# Swapping side chains in a minibinder against FtsH

The target is the ATP-dependent zinc metalloprotease FtsH from Planctomycetota.

Target sequence: MNTDSSSDETKPSESADTTPDPQLIATAFHEAGHAVMAIMLGRSVEKVTITPKRMPVEGIRLGVCKIQKGKTKASRDWMEDEILILLAGMVAEESVTGRYCESGAASDLRIVRGLLRNRPGSERQLAKIEKRLLEKTVYLLDDDEHRQAIERIAKELLMKTTISGRAARHFYNMSVAS

Starting minibinder sequence: GLEELLEQAKGFFMQVYLLDGPAPLGVLAAYRSVVERAQALATTPRDKRYLRINDIFLRRSEAYARQ

Backbone model:
Amino acid sequence: MNTDSSSDETKPSESADTTPDPQLIATAFHEAGHAVMAIMLGRSVEKVTITPKRMPVEGIRLGVCKIQKGKTKASRDWMEDEILILLAGMVAEESVTGRYCESGAASDLRIVRGLLRNRPGSERQLAKIEKRLLEKTVYLLDDDEHRQAIERIAKELLMKTTISGRAARHFYNMSVAS
Amino acid sequence: GLEELLEQAKGFFMQVYLLDGPAPLGVLAAYRSVVERAQALATTPRDKRYLRINDIFLRRSEAYARQ
Repeated sequence: MNTDSSSDETKPSESADTTPDPQLIATAFHEAGHAVMAIMLGRSVEKVTITPKRMPVEGIRLGVCKIQKGKTKASRDWMEDEILILLAGMVAEESVTGRYCESGAASDLRIVRGLLRNRPGSERQLAKIEKRLLEKTVYLLDDDEHRQAIERIAKELLMKTTISGRAARHFYNMSVAS
Repeated sequence: GLEELLEQAKGFFMQVYLLDGPAPLGVLAAYRSVVERAQALATTPRDKRYLRINDIFLRRSEAYARQ
């Protein structure tokens, strides 16, 4: 009887063409994580952007969070702050996906590891520092207000592809000030 | 098991997160069921944290749907 309608559901209650690719959602959270950490640490964000994935190829994600090199003052350990900002992308992404994706964070991790190699220490000591900074990144983002800030920025990125640093700060202040 | 429930929670999060309004109550009930069943099985701090994040989002989504 109807054996071909056994094509699973045959009831696409949604137009699938309006649903962002799950990897684009993960990229939006990744870039939102960079922005939220940068704002939390007093850095100015210039812009945040994602690039829609092109067709169903292997899930290539493209996104950029551009943070100004000048600074809003305050940190006495700029290297630690930079590492926290870089790690925040994969931490925010993990809040959506449940797992860290090192391939999606490869360029961030390369920079983190390059910065760590400027410190004295064995490879084992540097790996322990990286692990500690990852744990600190998780801790700093692990509350309702910062999760909501990440969600709001990511949703705006999915809608508009690119947002200004002013918009990112606006969404941050809506969540953190509440 | 747990891995499948976590994948289902991810799917429900994305589905509800992308809506432009309150989620249907049936969708929220299914999502709640998955989160609760996964919470009963989760043992690592990472999985427990992920499910706590989902629970917080779900509670906000349920409140919105009741308005």

None of these binders has been made or tested, so every structure and every effect on binding is a prediction.

## Step 1: Arg60Gln

Arg60, on the binder's third helix, forms a salt bridge with the target's Glu151. With glutamine in its place, the binder is predicted to bind far more weakly than its parent, the best design so far.

The variant has no reliable placement on the target, so its contacts are unknown. Glutamine is uncharged, which makes loss of the salt bridge a likely cause. The starting design remains the parent.

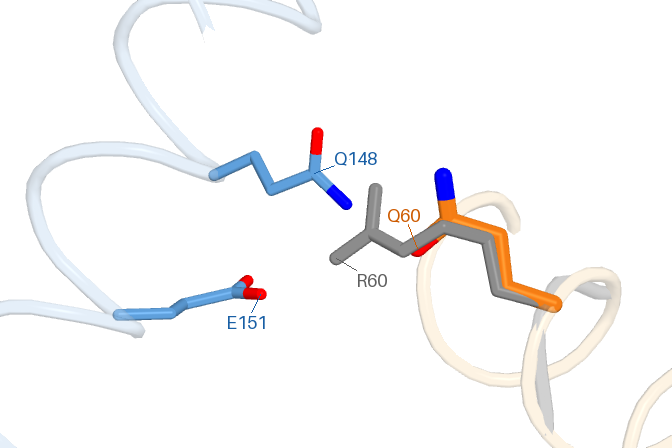
Arg60Gln overlaid on the parent's pose, with the old side chain in gray, the new one in orange, and target residues Gln148 and Glu151 in blue. Throughout, dashed lines are the polar contacts of just the one model drawn; the text follows the consensus of the predictions, so the two can differ.

## Step 2: Thr44Ser and Arg49Ala

The binder's Thr44 lies in a loop and makes no lasting target contact. Arg49, on helix 3, pairs with the target's Glu94 and Asp142, rests against Val138 and sits near the like-charged Arg147. The predicted effect of swapping both is strongly negative.

No trustworthy binding arrangement emerges, and the pair is dropped. Alanine has neither arginine's reach nor its charge, so Arg49Ala is the likelier culprit, though the swaps are not tested separately.

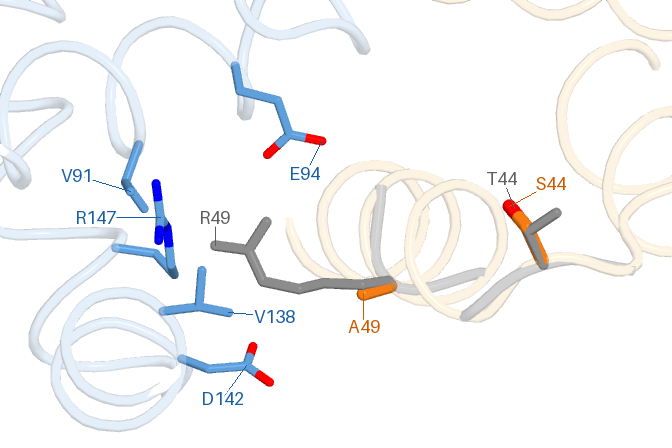
Arg49Ala and Thr44Ser overlaid on the parent's pose, with target residues Glu94, Val138, Asp142 and Arg147.

## Step 3: Glu7Asp and Tyr50Phe

Glu7, on the binder's first helix, has no steady partner on the target. Tyr50, on helix 3, lies along the target's Ser95 to Gly98 and hydrogen bonds to the backbone of Val96. With aspartate and phenylalanine in their places, the modelled interface deteriorates sharply.

The binder's position becomes uncertain. Phenylalanine keeps the ring but lacks the hydroxyl, so the backbone hydrogen bond may matter, although Glu7Asp could also contribute. Neither swap is kept.

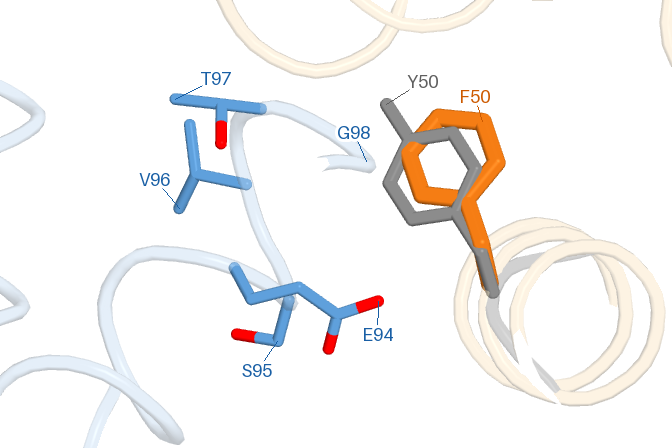
Tyr50Phe overlaid on the parent's pose, beside target residues Glu94 to Gly98.

## Step 4: Arg60Lys

Lysine now replaces the binder's Arg60, the partner of target Glu151. This swap is predicted to be strongly deleterious.

Again the binder cannot be placed with confidence. Positive charge alone seems insufficient here, perhaps because arginine reaches farther and its flat guanidinium group fits a carboxylate well. Arg60 stays.

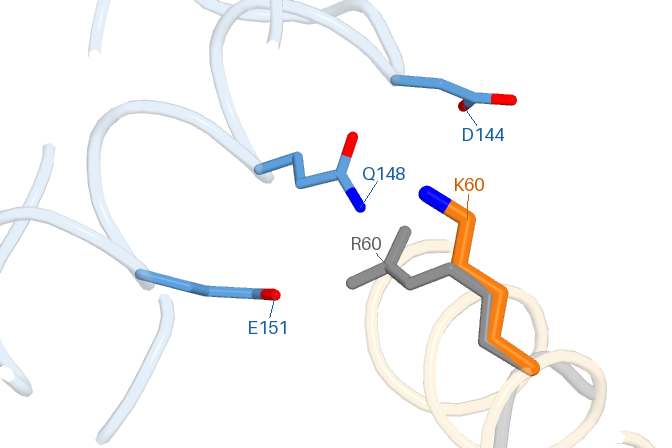
Arg60Lys overlaid on the parent's pose, near target residues Asp144, Gln148 and Glu151.

## Step 5: Ile53Glu

Ile53, on binder helix 3, nestles against the target's Ser95 and Arg147. The glutamate variant is predicted to bind much more weakly.

Glutamate could in principle pair with Arg147, but there is no dependable structure to inspect. The cost of partly burying a charge where a hydrophobic side chain sat may outweigh any attraction. The parent keeps isoleucine.

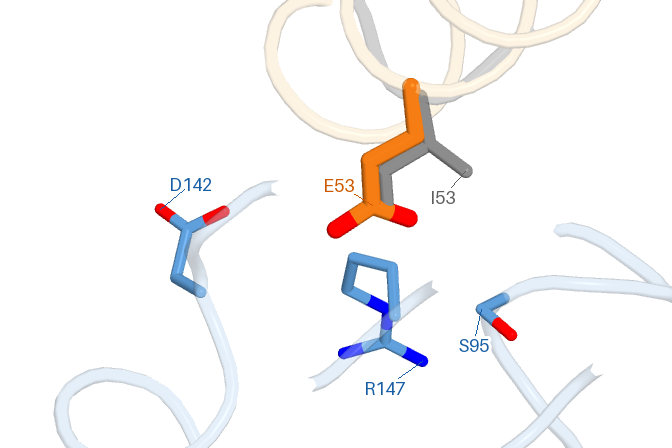
Ile53Glu overlaid on the parent's pose, with target residues Ser95, Asp142 and Arg147.

## Step 6: Arg49Tyr

This time the binder's Arg49, which contacts target Glu94, Asp142 and Val138, changes alone, to tyrosine. The predicted effect is large and negative.

The variant finds no convincing pose and is set aside. Like alanine, tyrosine is neutral, which suggests that bulk cannot replace a positive charge at this acidic patch.

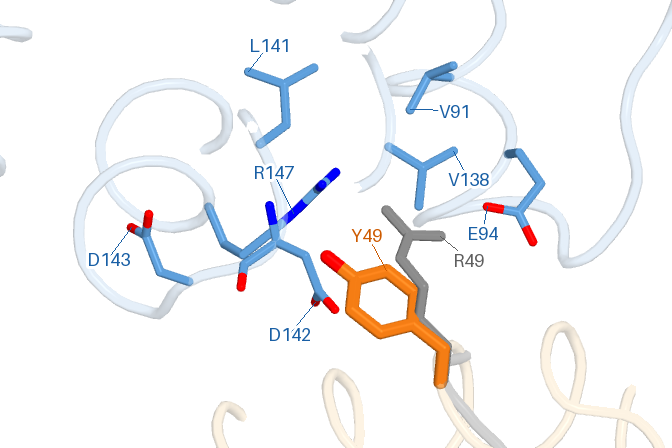
Arg49Tyr overlaid on the parent's pose, among target residues including Glu94, Val138 and Asp142.

## Step 7: Tyr17Leu

Tyr17, on binder helix 1, touches the target's Phe29, Glu151 and Lys155 and hydrogen bonds to the backbones of Glu151 and Lys155. With leucine here, the binder is predicted to bind more tightly.

Leu17 keeps the Phe29 contact and the hydrogen bond from its own backbone to Lys155. Its other contacts go, and the binder's Leu18 loses touch with target Ile25. These losses do not explain the gain, though the site may prefer a wholly nonpolar side chain. This variant becomes the parent.

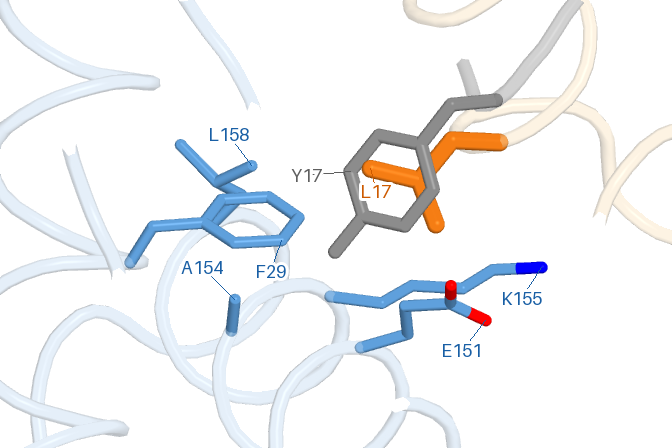
Tyr17Leu with target residues Phe29, Glu151, Ala154, Lys155 and Leu158.

## Step 8: Arg60Gln in the Leu17 parent

In the new parent, Arg60 forms salt bridges with the target's Asp144 and Glu151 and leans on Gln148. Glutamine is once more predicted to be highly deleterious.

As before, the binding geometry is unresolved. The change on helix 1 apparently does not relieve the need for arginine, and the swap is discarded.

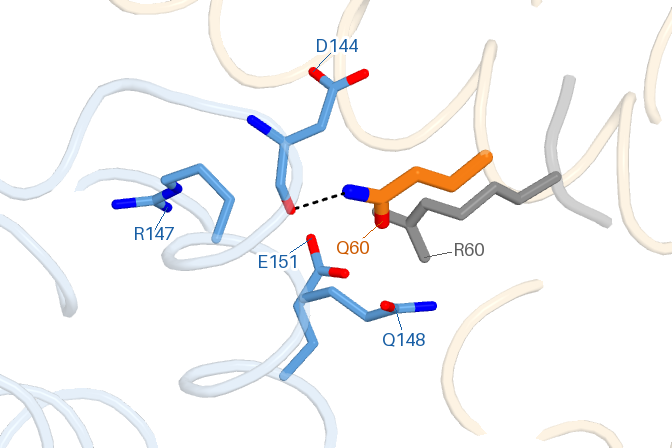
Arg60Gln with target residues Asp144, Arg147, Gln148 and Glu151.

## Step 9: Arg60Asn

Asparagine next replaces the same binder arginine, which spans target Asp144, Gln148 and Glu151. The modelled interface deteriorates severely.

Asn60 retains only the Gln148 contact, and binder Tyr50 loses contact with target Thr97. The binder's Arg52 and Arg59 gain salt bridges to target Asp142 and Asp144, respectively, but these do not seem to compensate for those lost at position 60. The parent is unchanged.

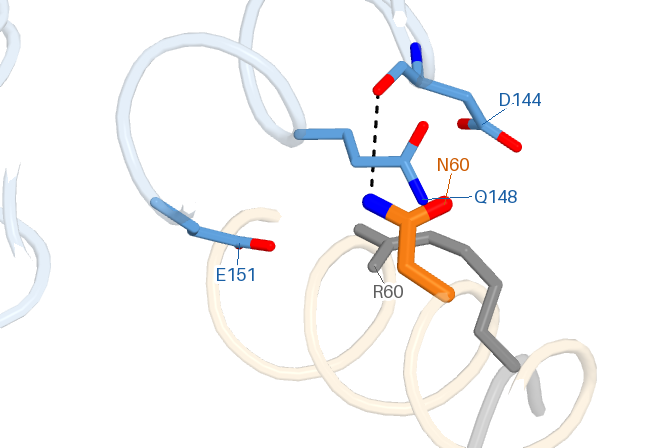
Arg60Asn with target residues Asp144, Gln148 and Glu151.

## Step 10: Ile53Met

The binder's Ile53, lying against target Ser95 and Arg147, becomes methionine. The variant is predicted to bind more weakly.

Met53 touches the same residues, and binder Arg49 gains a salt bridge with target Glu94, so the contacts do not account for the decline. Together with the glutamate result, it hints that a compact, branched hydrophobic group fits better than a long, flexible chain. Ile53 is retained.

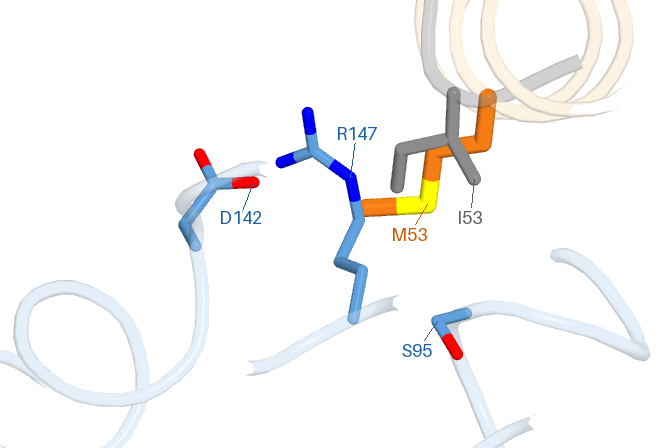
Ile53Met with target residues Ser95, Asp142 and Arg147.

## Step 11: Ile56Thr

Ile56, on binder helix 3, sits against the target's Asp144. Threonine here is predicted to be beneficial.

Thr56 keeps that contact, while binder Met14 gains contact with target Val96 and binder Arg49 pairs with target Glu94. A small polar side chain is plausibly a better neighbor for a carboxylate, even though no hydrogen bond between them appears. The swap joins Leu17 in the parent.

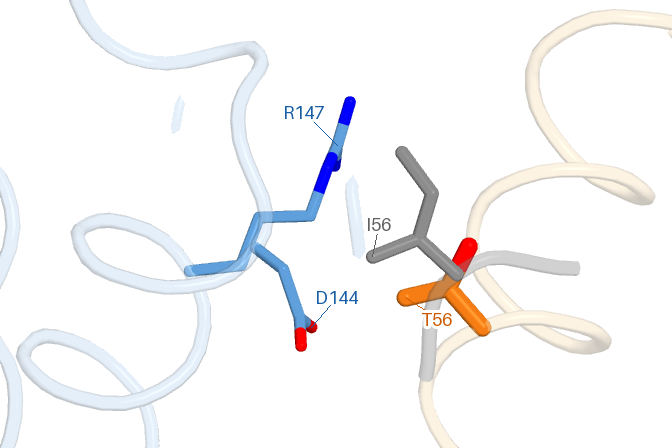
Ile56Thr with target residues Asp144 and Arg147.

## Step 12: Gln15Asn and Ala30Gln

Gln15, on binder helix 1, only grazes the target's Ser13, and Ala30, on helix 2, has no persistent target contact. Swapping them for asparagine and glutamine is predicted to be roughly neutral.

Neither new residue engages the target steadily, as expected for positions outside the core of the interface. The pair is not carried forward.

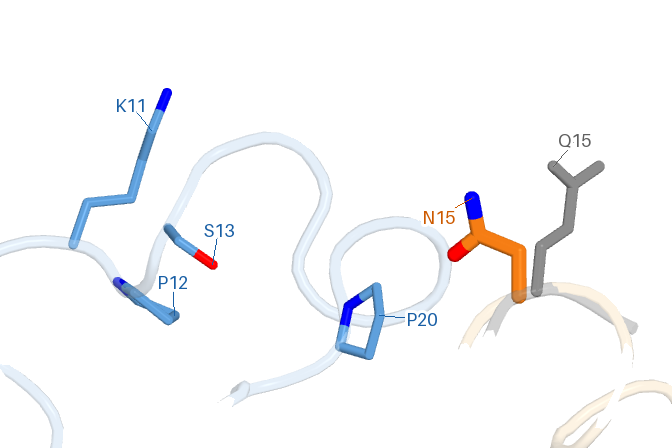
Gln15Asn with target residues Lys11, Pro12, Ser13 and Pro20.

## Step 13: Met14Phe and Leu17Phe

On binder helix 1, Met14 contacts the target's Ile25 and Val96, while Leu17 meets target Phe29 and makes its backbone hydrogen bond to Lys155. When both become phenylalanine, the modelled interface improves.

Phe14 adds target Pro22 to methionine's contacts. Phe17 keeps leucine's interactions and also lies against target Glu151, Ala154, Lys155 and Leu158, and binder Leu18 regains target Ile25. The rings probably cover this largely nonpolar surface more fully, without the hydroxyl that Tyr17 carried. Neither swap can be credited alone, and both enter the parent.

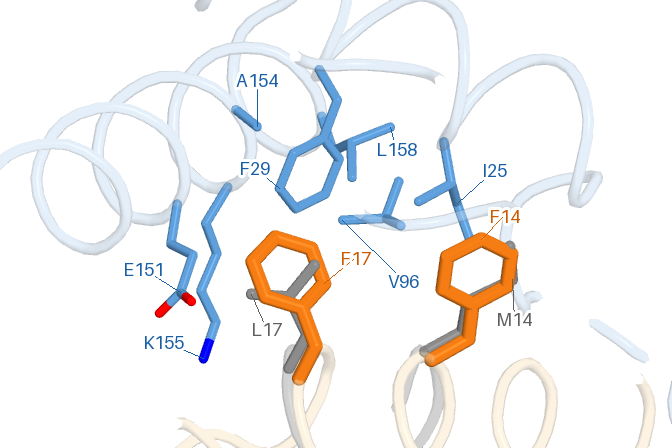
Leu17Phe and Met14Phe with target residues including Ile25, Phe29, Val96, Lys155 and Leu158.

## Step 14: Phe14Leu and Thr56Arg

The binder's Phe14 covers target Pro22, Ile25 and Val96, and its Thr56 touches target Asp144. The predicted effect of replacing them with leucine and arginine is negative.

Leu14 reaches only Ile25. Arg56 stays against Asp144 and adds a salt bridge to target Asp142, and binder Arg46 pairs with target Glu94. Lost hydrophobic contact may outweigh the new charge pairs, but Arg56 could carry its own cost. The parent stands.

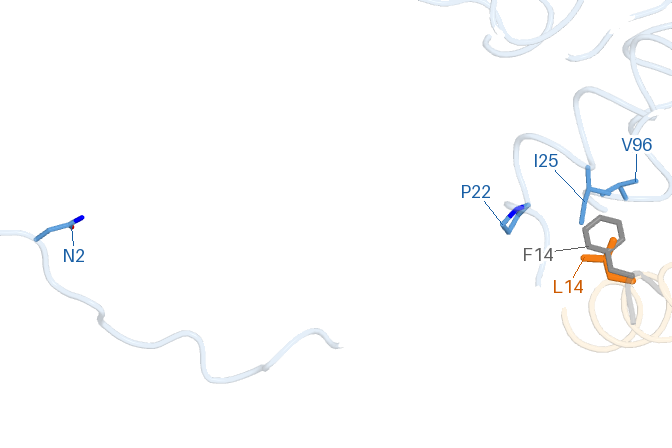
Phe14Leu with target residues Asn2, Pro22, Ile25 and Val96.

## Step 15: Phe13Tyr and Phe17Leu

Phe13, on binder helix 1, rests on the target's Phe29 and Val96, and Phe17 spans target Phe29, Glu151, Ala154, Lys155 and Leu158. With tyrosine at 13 and leucine at 17, the binder is predicted to bind far more weakly.

Tyr13 keeps its neighbors and adds a hydrogen bond to Glu151, and binder Arg49 gains a salt bridge to target Asp142. Leu17 holds its backbone hydrogen bond, but its side chain touches only Phe29 and Glu151. Binder Phe14 and Leu18 lose target Pro22 and Ile25, respectively. Thinner packing and a partly buried hydroxyl could both contribute, and neither swap is kept.

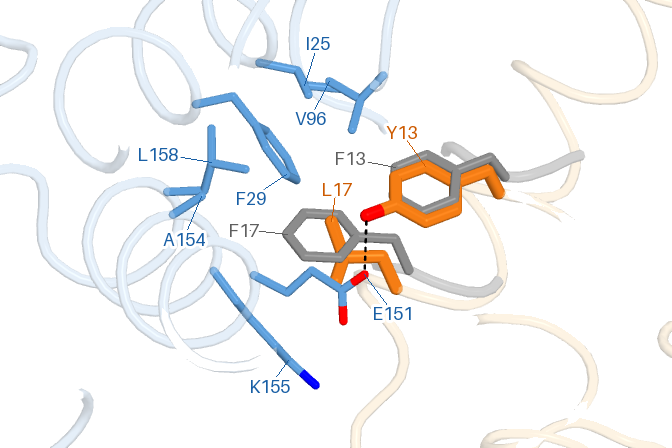
Phe17Leu and Phe13Tyr with target residues including Phe29, Val96, Glu151 and Leu158.

## The final design: Met14Phe, Tyr17Phe and Ile56Thr

The variant from step 13 ranks highest in the series and is predicted to bind far more tightly than the start, with a confidently modelled interface.

Final sequence: GLEELLEQAKGFFFQVFLLDGPAPLGVLAAYRSVVERAQALATTPRDKRYLRINDTFLRRSEAYARQ

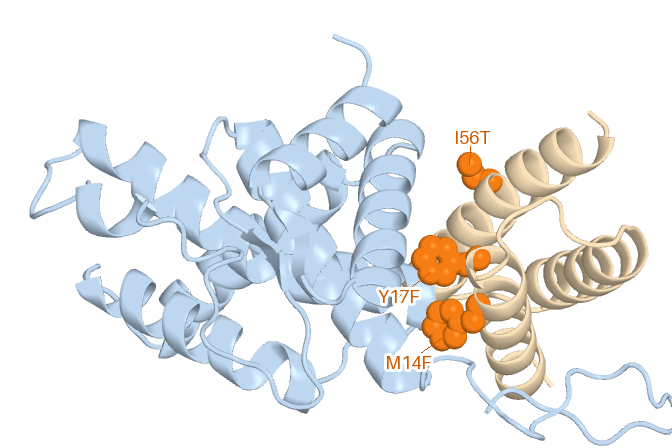
The final complex, with the target in pale blue, the binder in pale orange, and the side chains of Met14Phe, Tyr17Phe and Ile56Thr as orange spheres.

## What FtsH wants from a binder

On binder helix 1, the predictions favor large nonpolar side chains. Phenylalanines at 13, 14 and 17, together with Leu18, cover the target surface around Pro22, Ile25, Phe29, Val96 and Leu158. The binder backbone at 17 and 19 hydrogen bonds to target Lys155.

On helix 3, they favor arginine at 49, facing target Glu94, and at 60, facing target Asp144 and Glu151. In between, the preferred residues are tyrosine at 50, hydrogen bonded to the target's Val96 backbone, branched isoleucine at 53, and small, polar threonine at 56.

The predictions argue against replacing Arg60, even with lysine, removing the charge at 49, or putting glutamate or methionine at 53. Less certainly, because the evidence comes from paired swaps, they disfavor removing the hydroxyl at 50, adding one at 13, or trimming the rings at 14 and 17 to leucine. Extra salt bridges elsewhere are not predicted to make up for losing Arg60 or the close packing of helix 1.